A phenylalanine, set among other hydrophobic residues in a helix near the amino terminus, marks the site considered here. It belongs to the molybdopterin biosynthesis protein MoeB from Stappiaceae, of which the target may be a single domain.

Target sequence: MKISKLFSLFARFDRLSPGDAYEGSLRGDVTIIDVRTPNEWKATGSPKSSRRICQNDKDFEAAVLGLLEAAPDTTLALSCLSGSRAKSAARRLRKVGLTNLKIVEGGISKWVQGGLPVDT

The binder is an antibody Fv, which starts as: VH: EVQLVESGAEVKKPGSSVKVSCMASGGTFSKDVFSWVRQAPGQGLEWMGGIFAITGTINYAQKFQGRVTITADASTSTVYMELSSLRSEDTAVYYCARLTDSGNDDSDSAFMDVWGQGTTVTVSS VL: QSALTQPASLSGSPGQSITISCSGSSSDDVMSYAISWYQQHPGKAPKLIIYDDSKRPSGVSDRLSGSKSGTTASLTISGLQAEDEADYYCSSLSSSEPGVFGGGTKLTVL

Predicted structure:
């Protein structure tokens, strides 16, 4: 059986529901990254326990890699407003060698809609 | 703009090996995936294998498994393809190409957007 | 034998439209993925002309269009011109290989 090692670079990302991402973060299995802008963080808050790292920062990839030094086995779950920016950010991280990446389905919008806690 | 420049033409004897180089410029070499594709005279394109330069992740086409070795050297931004145990049917033009996607997360896709000029390898006794 | 099947040759007259087909077998997953098309003139490297089934890279004429329906992808060239005379290859990925090519179609403009 042949497994295409390169196929994974072009495959779609797995998703986590906001609830599953939150529960994983409480267990320490998931690290949620809010990739939105600082103005957006001020306007809405961020998913509780998330790390705020704007994808537009020149040091975005380095900041995320720094998180893995402390928790190398954590699943990185990227969150934005609704999902599309998170996918773009995840793709950039995949290109620097990260593979344990998921998307928080529906971003902060679905998070709030589901009644999950927010950090201001 | 990425450009790919391959090494010059080669004439080889059956049973020997050939190593073709492909130097990339104008991009971020370590973040790119590179493929090798060959074309025998009058024939179609055959994918031989590829490499993700930053992790060293490699995939070989089943037809070439065991005879092909693909490597990358980030210090020179160069990808290599070595084909061993050459036969006359290995006479072909060997292309390197960058394998990429459009960033469309709604589909699994890959395509070769930049190609080298090709390296002619002739295997004759 | 390729998992992607193309006609070996086609011909058309200047000004006409032609369509080149690219079909996958039901036993392969190649048509589950986006199709790309390459144009190759004699003595030249292949050139990407269509990606993601229907998108054109910058600098590729809008006379070239791609589509996919079911297990068949199509490349259509409208307003056929002499410079369209070339070999055309479809390509996709599979779970085992990220680069699967069709057998190619030689297009002649008469």
């Amino acid at each position: 059986m042949k497994i295409s090692k390169l196929f994974s670079l072009f495959a779609r990302f797995d998703r986590l529901s906001p609830g599953d991402a939150y529960e994983g973060s409480l267990r320490g299995d998931v690290t949620i990254i809010d990739v939105r802008t600082p103005n957006e963080w001020k306007a809405t808050g961020s998913p509780k326990s998330s790390r705020r790292i704007c994808q537009n920062d020149k040091d975005f990839e380095a900041a995320v890699l720094g998180l893995l030094e402390a928790a190398p086995d954590t699943t990185l779950a990227l969150s934005c407003l609704s999902g599309s920016r998170a996918k773009s950010a995840a793709r950039r991280l995949r290109k620097v060698g990260l593979t344990n990446l998921k998307i928080v389905e529906g971003g902060i919008s679905k998070w709030v809609q589901g009644g999950l806690p927010v950090d201001t | 703009e990425v450009q790919l420049v391959e090494s010059g033409a080669e004439v080889k004897k059956p049973g020997s090996s050939v190593k073709v180089s492909c130097m990339a410029s104008g991009g971020t070499f370590s973040k790119d995936v590179f493929s090798w594709v060959r074309q025998a005279p009058g024939q179609g394109l055959e994918w031989m294998g590829g490499i993700f330069a930053i992790t060293g992740t490699i995939n070989y086409a089943q037809k070439f498994q065991g005879r092909v070795t693909i490597t990358a050297d980030a210090s020179t931004s160069t990808v290599y393809m070595e084909l061993s145990s050459l036969r006359s049917e290995d006479t072909a033009v060997y292309y390197c190409a960058r394998l990429t996607d459009s960033g469309n997360d709604d589909s699994d896709s890959a395509f070769m957007d930049v190609w080298g000029q090709g390296t002619t390898v002739t295997v004759s006794s | 034998q390729s998992a992607l099947t193309q006609p070996a040759s086609l011909s058309g007259s200047p000004g006409q439209s032609i369509t080149i087909s690219c079909s996958g077998s039901s036993s392969d997953d190649v048509m589950s993925y986006a199709i790309s098309w390459y144009q190759q003139h004699p003595g030249k490297a292949p050139k990407l002309i269509i990606y993601d089934d229907s998108k054109r890279p910058s600098g590729v004429s809008d006379r070239l269009s791609g589509s996919k329906s079911g297990t068949t992808a199509s490349l259509t060239i409208s307003g056929l011109q002499a410079e369209d005379e070339a070999d055309y290859y479809c390509s996709s990925l599979s779970s085992s290989e990220p680069g699967v090519f069709g057998g190619g179609t030689k297009l002649t403009v008469l």

All structures and effects are computed rather than measured, each effect reflecting a comparison between predicted interfaces. Every variant is built on, and judged against, the best design so far, called the template. Numbering runs sequentially along each chain.

Heavy-chain p.Gly50Leu, in CDR-H2, has a negative predicted effect. It adds bulk where there was no side chain, but neither this variant nor the starting design can be placed reliably on the target, so no contact explains the result. The starting design remains the template.

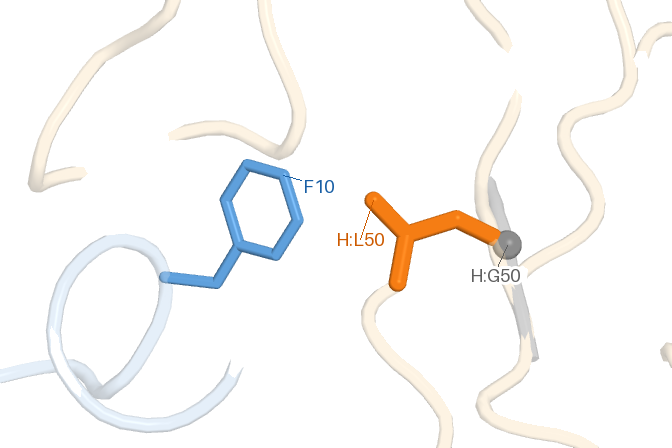
Heavy-chain p.Gly50Leu near target Phe10, with the old binder laid onto the new pose, the old side chain in gray, the new in orange and the target in blue. Dashes in these pictures mark polar contacts in a single prediction; the text follows the consensus of the predictions, so the two can differ.

For light-chain p.Ser95Arg, in CDR-L3, the predicted effect is positive. A definite binding mode emerges, with the arginine lying against target Met1, Ile3 and Phe7 and its backbone hydrogen-bonded to that of target Ser4. No salt bridge appears, which suggests that the reach and packing of the side chain matter more than its charge. This variant becomes the template.

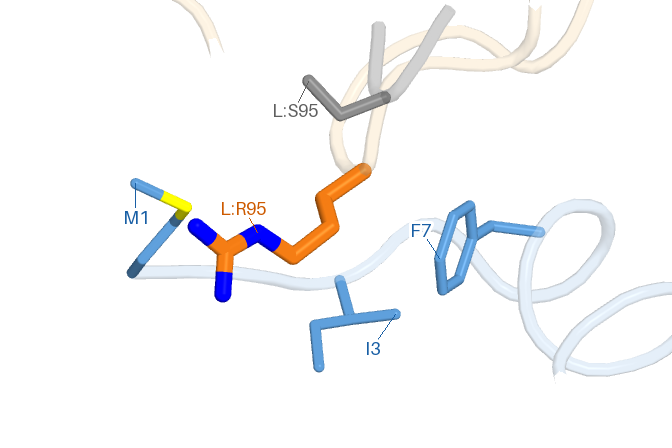
Light-chain p.Ser95Arg with target Met1, Ile3 and Phe7.

Heavy-chain p.Ile54Leu/p.Asn59Leu/p.Asp101Gly gives a negative predicted effect and is set aside. In the template's CDR-H2, Ile54 rests on target Val96, while Asn59 hydrogen-bonds to target Ser4 and meets target Leu6. In CDR-H3, Asp101 lies against target Phe10. The variant has no dependable placement. Losing a hydrogen-bonding amide or the aspartate's packing could be responsible, but neither is isolated.

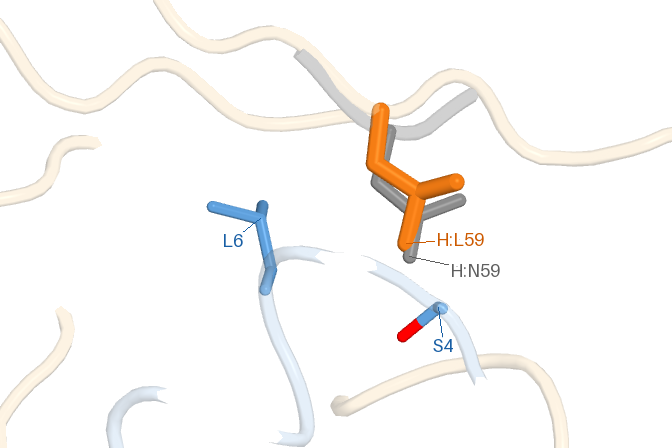
Heavy-chain p.Asn59Leu beside target Ser4 and Leu6, with the variant laid onto the earlier pose.

The predicted effect of heavy-chain p.Thr100Val/p.Gly103Asp, in CDR-H3, is neutral. Valine, like threonine, only grazes target Phe10. The glycine's backbone hydrogen bond to target Arg91 disappears and the aspartate finds no lasting partner, while heavy-chain Asp106 gains a backbone hydrogen bond to target Arg12. Loss and gain may cancel, and neither replacement is kept.

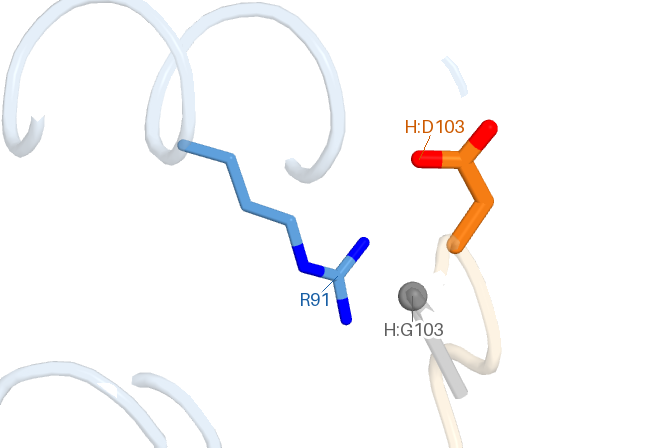
Heavy-chain p.Gly103Asp with target Arg91.

With heavy-chain p.Asp108Trp/p.Ala110Tyr, further along CDR-H3, the predicted effect is negative. The aspartate lies against target Ala11 and Arg12, hydrogen-bonding to the latter's backbone, and the alanine fits against target Phe10. With large aromatic rings in their place the complex becomes uncertain, perhaps for lack of room. The template stands.

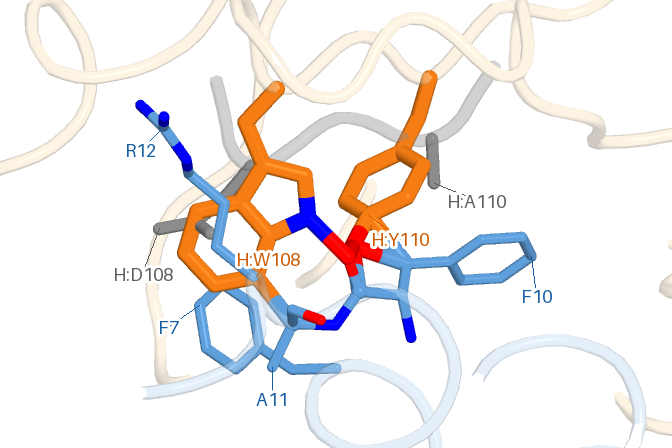
Heavy-chain p.Asp108Trp/p.Ala110Tyr with target Phe7, Phe10, Ala11 and Arg12.

Heavy-chain p.Asp105Met/p.Asp108Pro has a positive predicted effect. Position 105 gives up a salt bridge to target Arg15 and contact with target Lys87, and the methionine settles against target Phe13 and Arg91. The proline keeps contact with target Arg12, though without the former hydrogen bond. Elsewhere, heavy-chain Asp101 gains a salt bridge to target Lys95, and heavy-chain Asp106 a backbone hydrogen bond to target Arg12. Flexible, nonpolar methionine suits an aromatic neighbour, and proline may stiffen the loop, but their shares cannot be separated. Both enter the template.

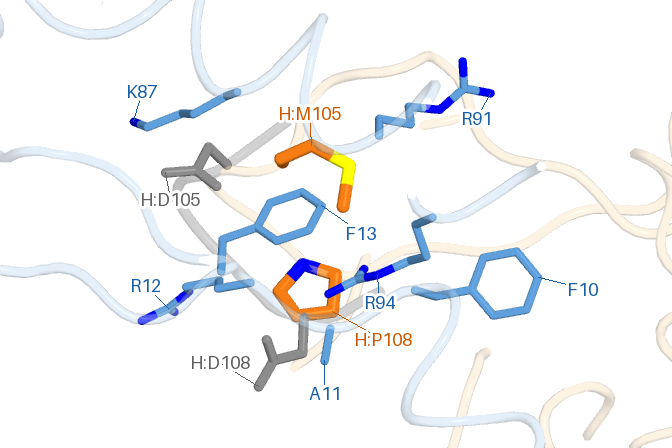
Heavy-chain p.Asp105Met/p.Asp108Pro among target residues including Arg12, Phe13, Lys87 and Arg91.

For heavy-chain p.Asn59Ile the predicted effect is strongly negative. The asparagine touches target Ser4 and Leu6 and hydrogen-bonds to the serine. Isoleucine is similar in size but branched and nonpolar, and it leaves no convincing binding mode. Together with the earlier variant carrying leucine here, this suggests that the polar amide matters. Asparagine stays.

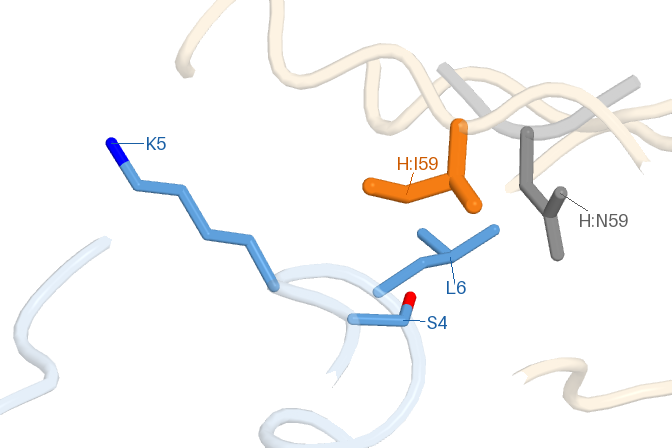
Heavy-chain p.Asn59Ile with target Ser4, Lys5 and Leu6.

Heavy-chain p.Ile54Leu/light-chain p.Pro98Val yields a positive predicted effect, and both replacements are carried forward. Leucine preserves the contact with target Val96, so it was probably not the main liability in the earlier triple replacement. In CDR-L3, valine retains proline's contact with target Leu6 and also reaches target Phe7. Broader coverage of the hydrophobic helix is a plausible cause, though it is not tested alone.

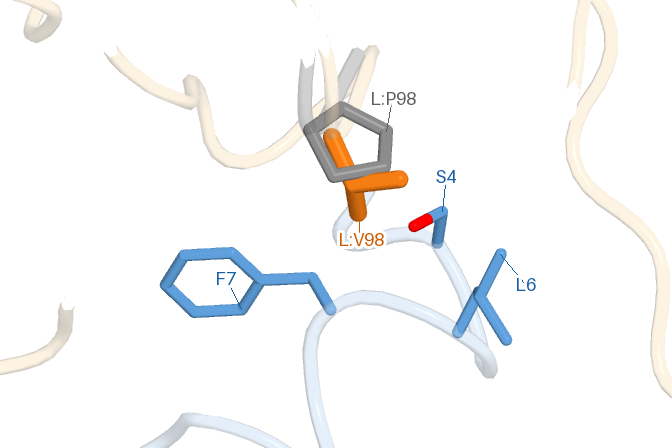
Light-chain p.Pro98Val with target Ser4, Leu6 and Phe7.

Heavy-chain p.Lys31Gln, in CDR-H1, is neutral in its predicted effect. Either side chain merely brushes target Lys95 and Val96, so removing a positive charge at this margin seems to matter little. The template keeps its lysine.

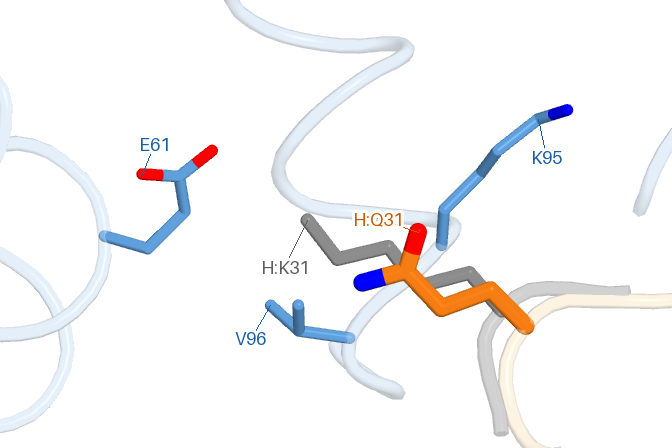
Heavy-chain p.Lys31Gln with target Glu61, Lys95 and Val96.

The predicted effect of heavy-chain p.Ser109Trp/light-chain p.Arg95Tyr is strongly negative. The serine scarcely meets target Phe10, whereas the arginine lies along target Ile3 and Phe7 and pairs its backbone with that of target Ser4. The variant cannot be positioned with confidence. Tryptophan may crowd the interface, or rigid tyrosine may fail to follow the arginine's path. Both are discarded.

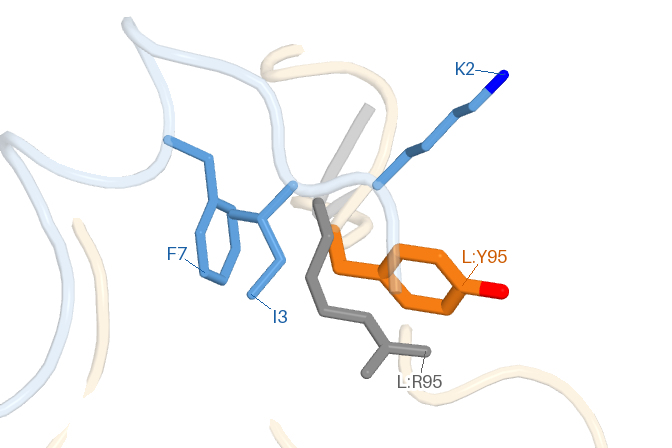
Light-chain p.Arg95Tyr with target Lys2, Ile3 and Phe7.

With heavy-chain p.Gly50Ser/light-chain p.Asp28Asn/light-chain p.Asp53Asn, the predicted effect is positive, and all three join the template. Serine, like glycine, only skims target Leu6, and the light-chain positions, in CDR-L1 and CDR-L2, have no persistent target contact before or after. Heavy-chain Lys31 now rests on target Lys95, while heavy-chain Val33 loses contact with target Phe10. These shifts do not clearly explain the gain.

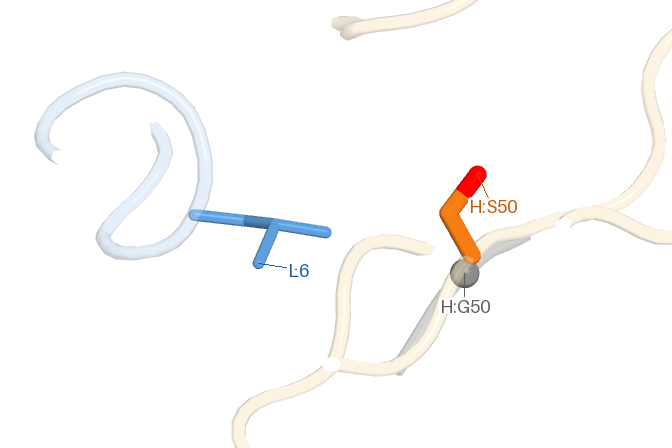
Heavy-chain p.Gly50Ser with target Leu6.

Heavy-chain p.Thr100Val, now made alone, has a positive predicted effect and is retained. Threonine lightly touches target Phe10 and Arg91, valine only the former, and heavy-chain Asp101 loses a backbone hydrogen bond to target Arg91. The contacts therefore offer no evident reason. The earlier neutral result may reflect the accompanying replacement or the different template.

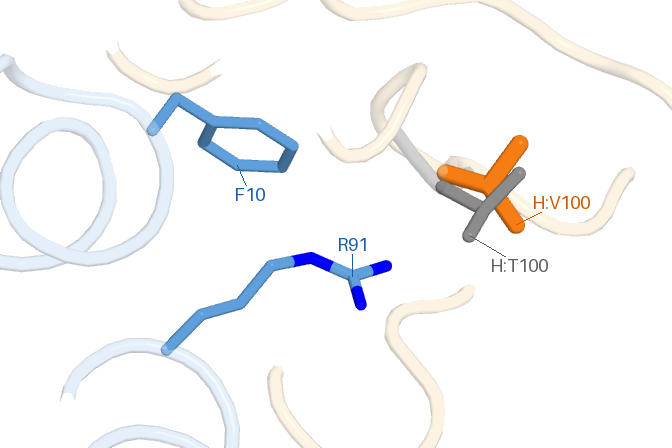
Heavy-chain p.Thr100Val with target Phe10 and Arg91.

Heavy-chain p.Phe52Val/p.Asp101Asn produces a strongly negative predicted effect. The CDR-H2 phenylalanine spans target Leu9 and Lys95. The aspartate lies against target Phe10 and Arg91 and, in this template, forms a salt bridge with that arginine. Valine offers less surface and asparagine has no charge, so either could explain why the binding mode is no longer well defined. The template is unchanged.

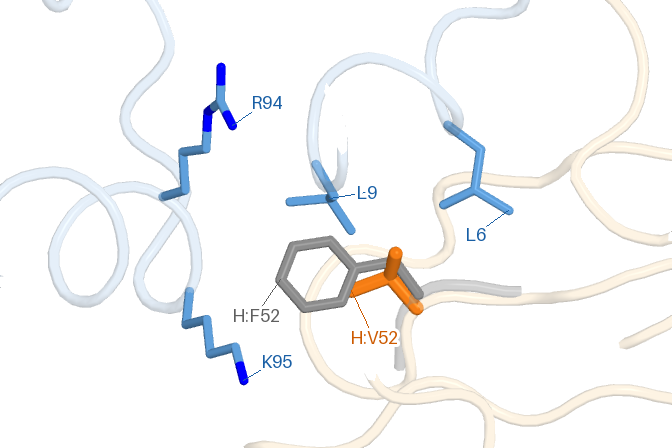
Heavy-chain p.Phe52Val near target Leu6, Leu9, Arg94 and Lys95, with the variant laid onto the earlier pose.

For heavy-chain p.Gly103Leu/light-chain p.Tyr33Asn/light-chain p.Val98Ala, the predicted effect is strongly negative. Where glycine hardly reaches target Arg91, leucine presses against it and target Ser88, and heavy-chain Pro108 gains contact with target Phe7. However, the CDR-L1 tyrosine's packing against target Phe7 and the valine's against target Leu6 and Phe7 dwindle to marginal contact at most. Heavy-chain Asn59 also loses its hydrogen bond to target Ser4, and heavy-chain Met105 leaves target Phe10 and Phe13. These losses probably outweigh the gains, and the variant is dropped.

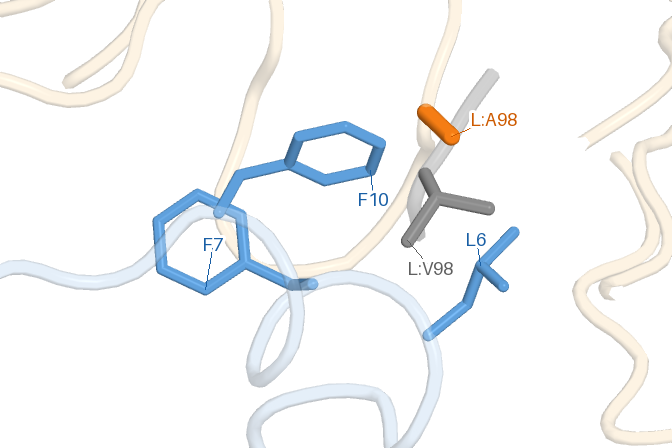
Light-chain p.Val98Ala with target Leu6, Phe7 and Phe10.

Heavy-chain p.Gly103Tyr/light-chain p.Ser96Asn has a strongly negative predicted effect and is not adopted. The CDR-L3 asparagine, like serine, only brushes the target's amino terminus. Tyrosine reaches target Ser88 and Arg91, and heavy-chain Pro108 gains target Phe7 and Phe10 as neighbours. Yet heavy-chain Asp101 loses its packing and salt bridge with target Arg91, and heavy-chain Met105 again leaves target Phe10. Bulk at heavy-chain position 103 may disturb the loop, although no variant changes that position alone.

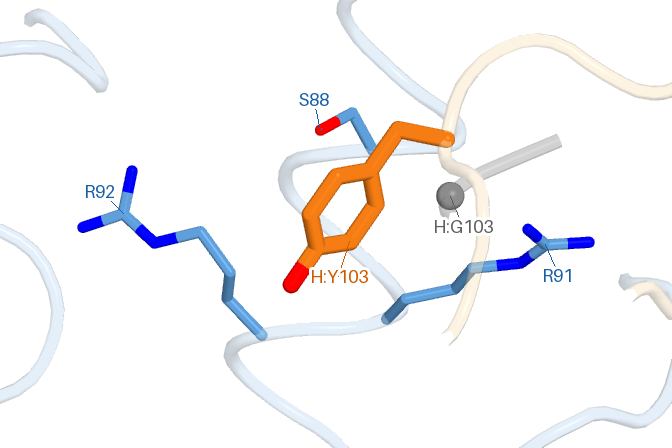
Heavy-chain p.Gly103Tyr with target Ser88, Arg91 and Arg92.

The best design combines heavy-chain p.Gly50Ser/p.Ile54Leu/p.Thr100Val/p.Asp105Met/p.Asp108Pro with light-chain p.Asp28Asn/p.Asp53Asn/p.Ser95Arg/p.Pro98Val. Relative to the start, the predicted effect is strongly positive, and the interface is modelled with confidence.

Its sequence is: VH: EVQLVESGAEVKKPGSSVKVSCMASGGTFSKDVFSWVRQAPGQGLEWMGSIFALTGTINYAQKFQGRVTITADASTSTVYMELSSLRSEDTAVYYCARLVDSGNMDSPSAFMDVWGQGTTVTVSS VL: QSALTQPASLSGSPGQSITISCSGSSSNDVMSYAISWYQQHPGKAPKLIIYDNSKRPSGVSDRLSGSKSGTTASLTISGLQAEDEADYYCSSLSRSEVGVFGGGTKLTVL

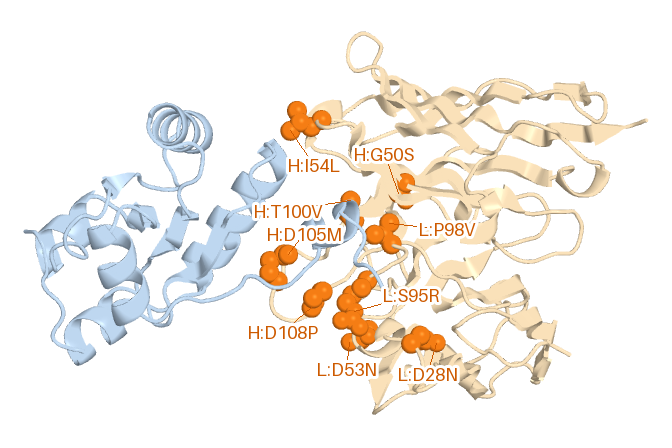
The whole final complex, with the target pale blue, the binder pale orange and side chains that differ from the start as orange spheres.

The predictions favor a binder that covers the target's amino-terminal helix with nonpolar surface. Target Leu6 meets heavy-chain Val33 and light-chain Val98; target Phe7 meets light-chain Tyr33, Leu93, Val98 and the long side chain of Arg95; and target Phe10 meets heavy-chain Leu99, Met105 and Ala110. An aromatic ring at heavy-chain 52 and an aliphatic side chain at 54 extend the cover to target Leu9, Lys95 and Val96.

Around this patch they favor specific polar partners: the amide of heavy-chain Asn59 for target Ser4, and the carboxylates of heavy-chain Asp101 for target Arg91 and heavy-chain Asp106 for target Arg15 and Lys87. A compact proline at heavy-chain 108 lies beside target Arg12. The clearest thing to avoid is a hydrophobic replacement at heavy-chain 59. On the less direct evidence of combined replacements, the predictions also disfavor bulky residues at heavy-chain 103 and 108 to 110, loss of the charge at heavy-chain 101, tyrosine at light-chain 95, and smaller side chains at heavy-chain 52 or light-chain 33 and 98.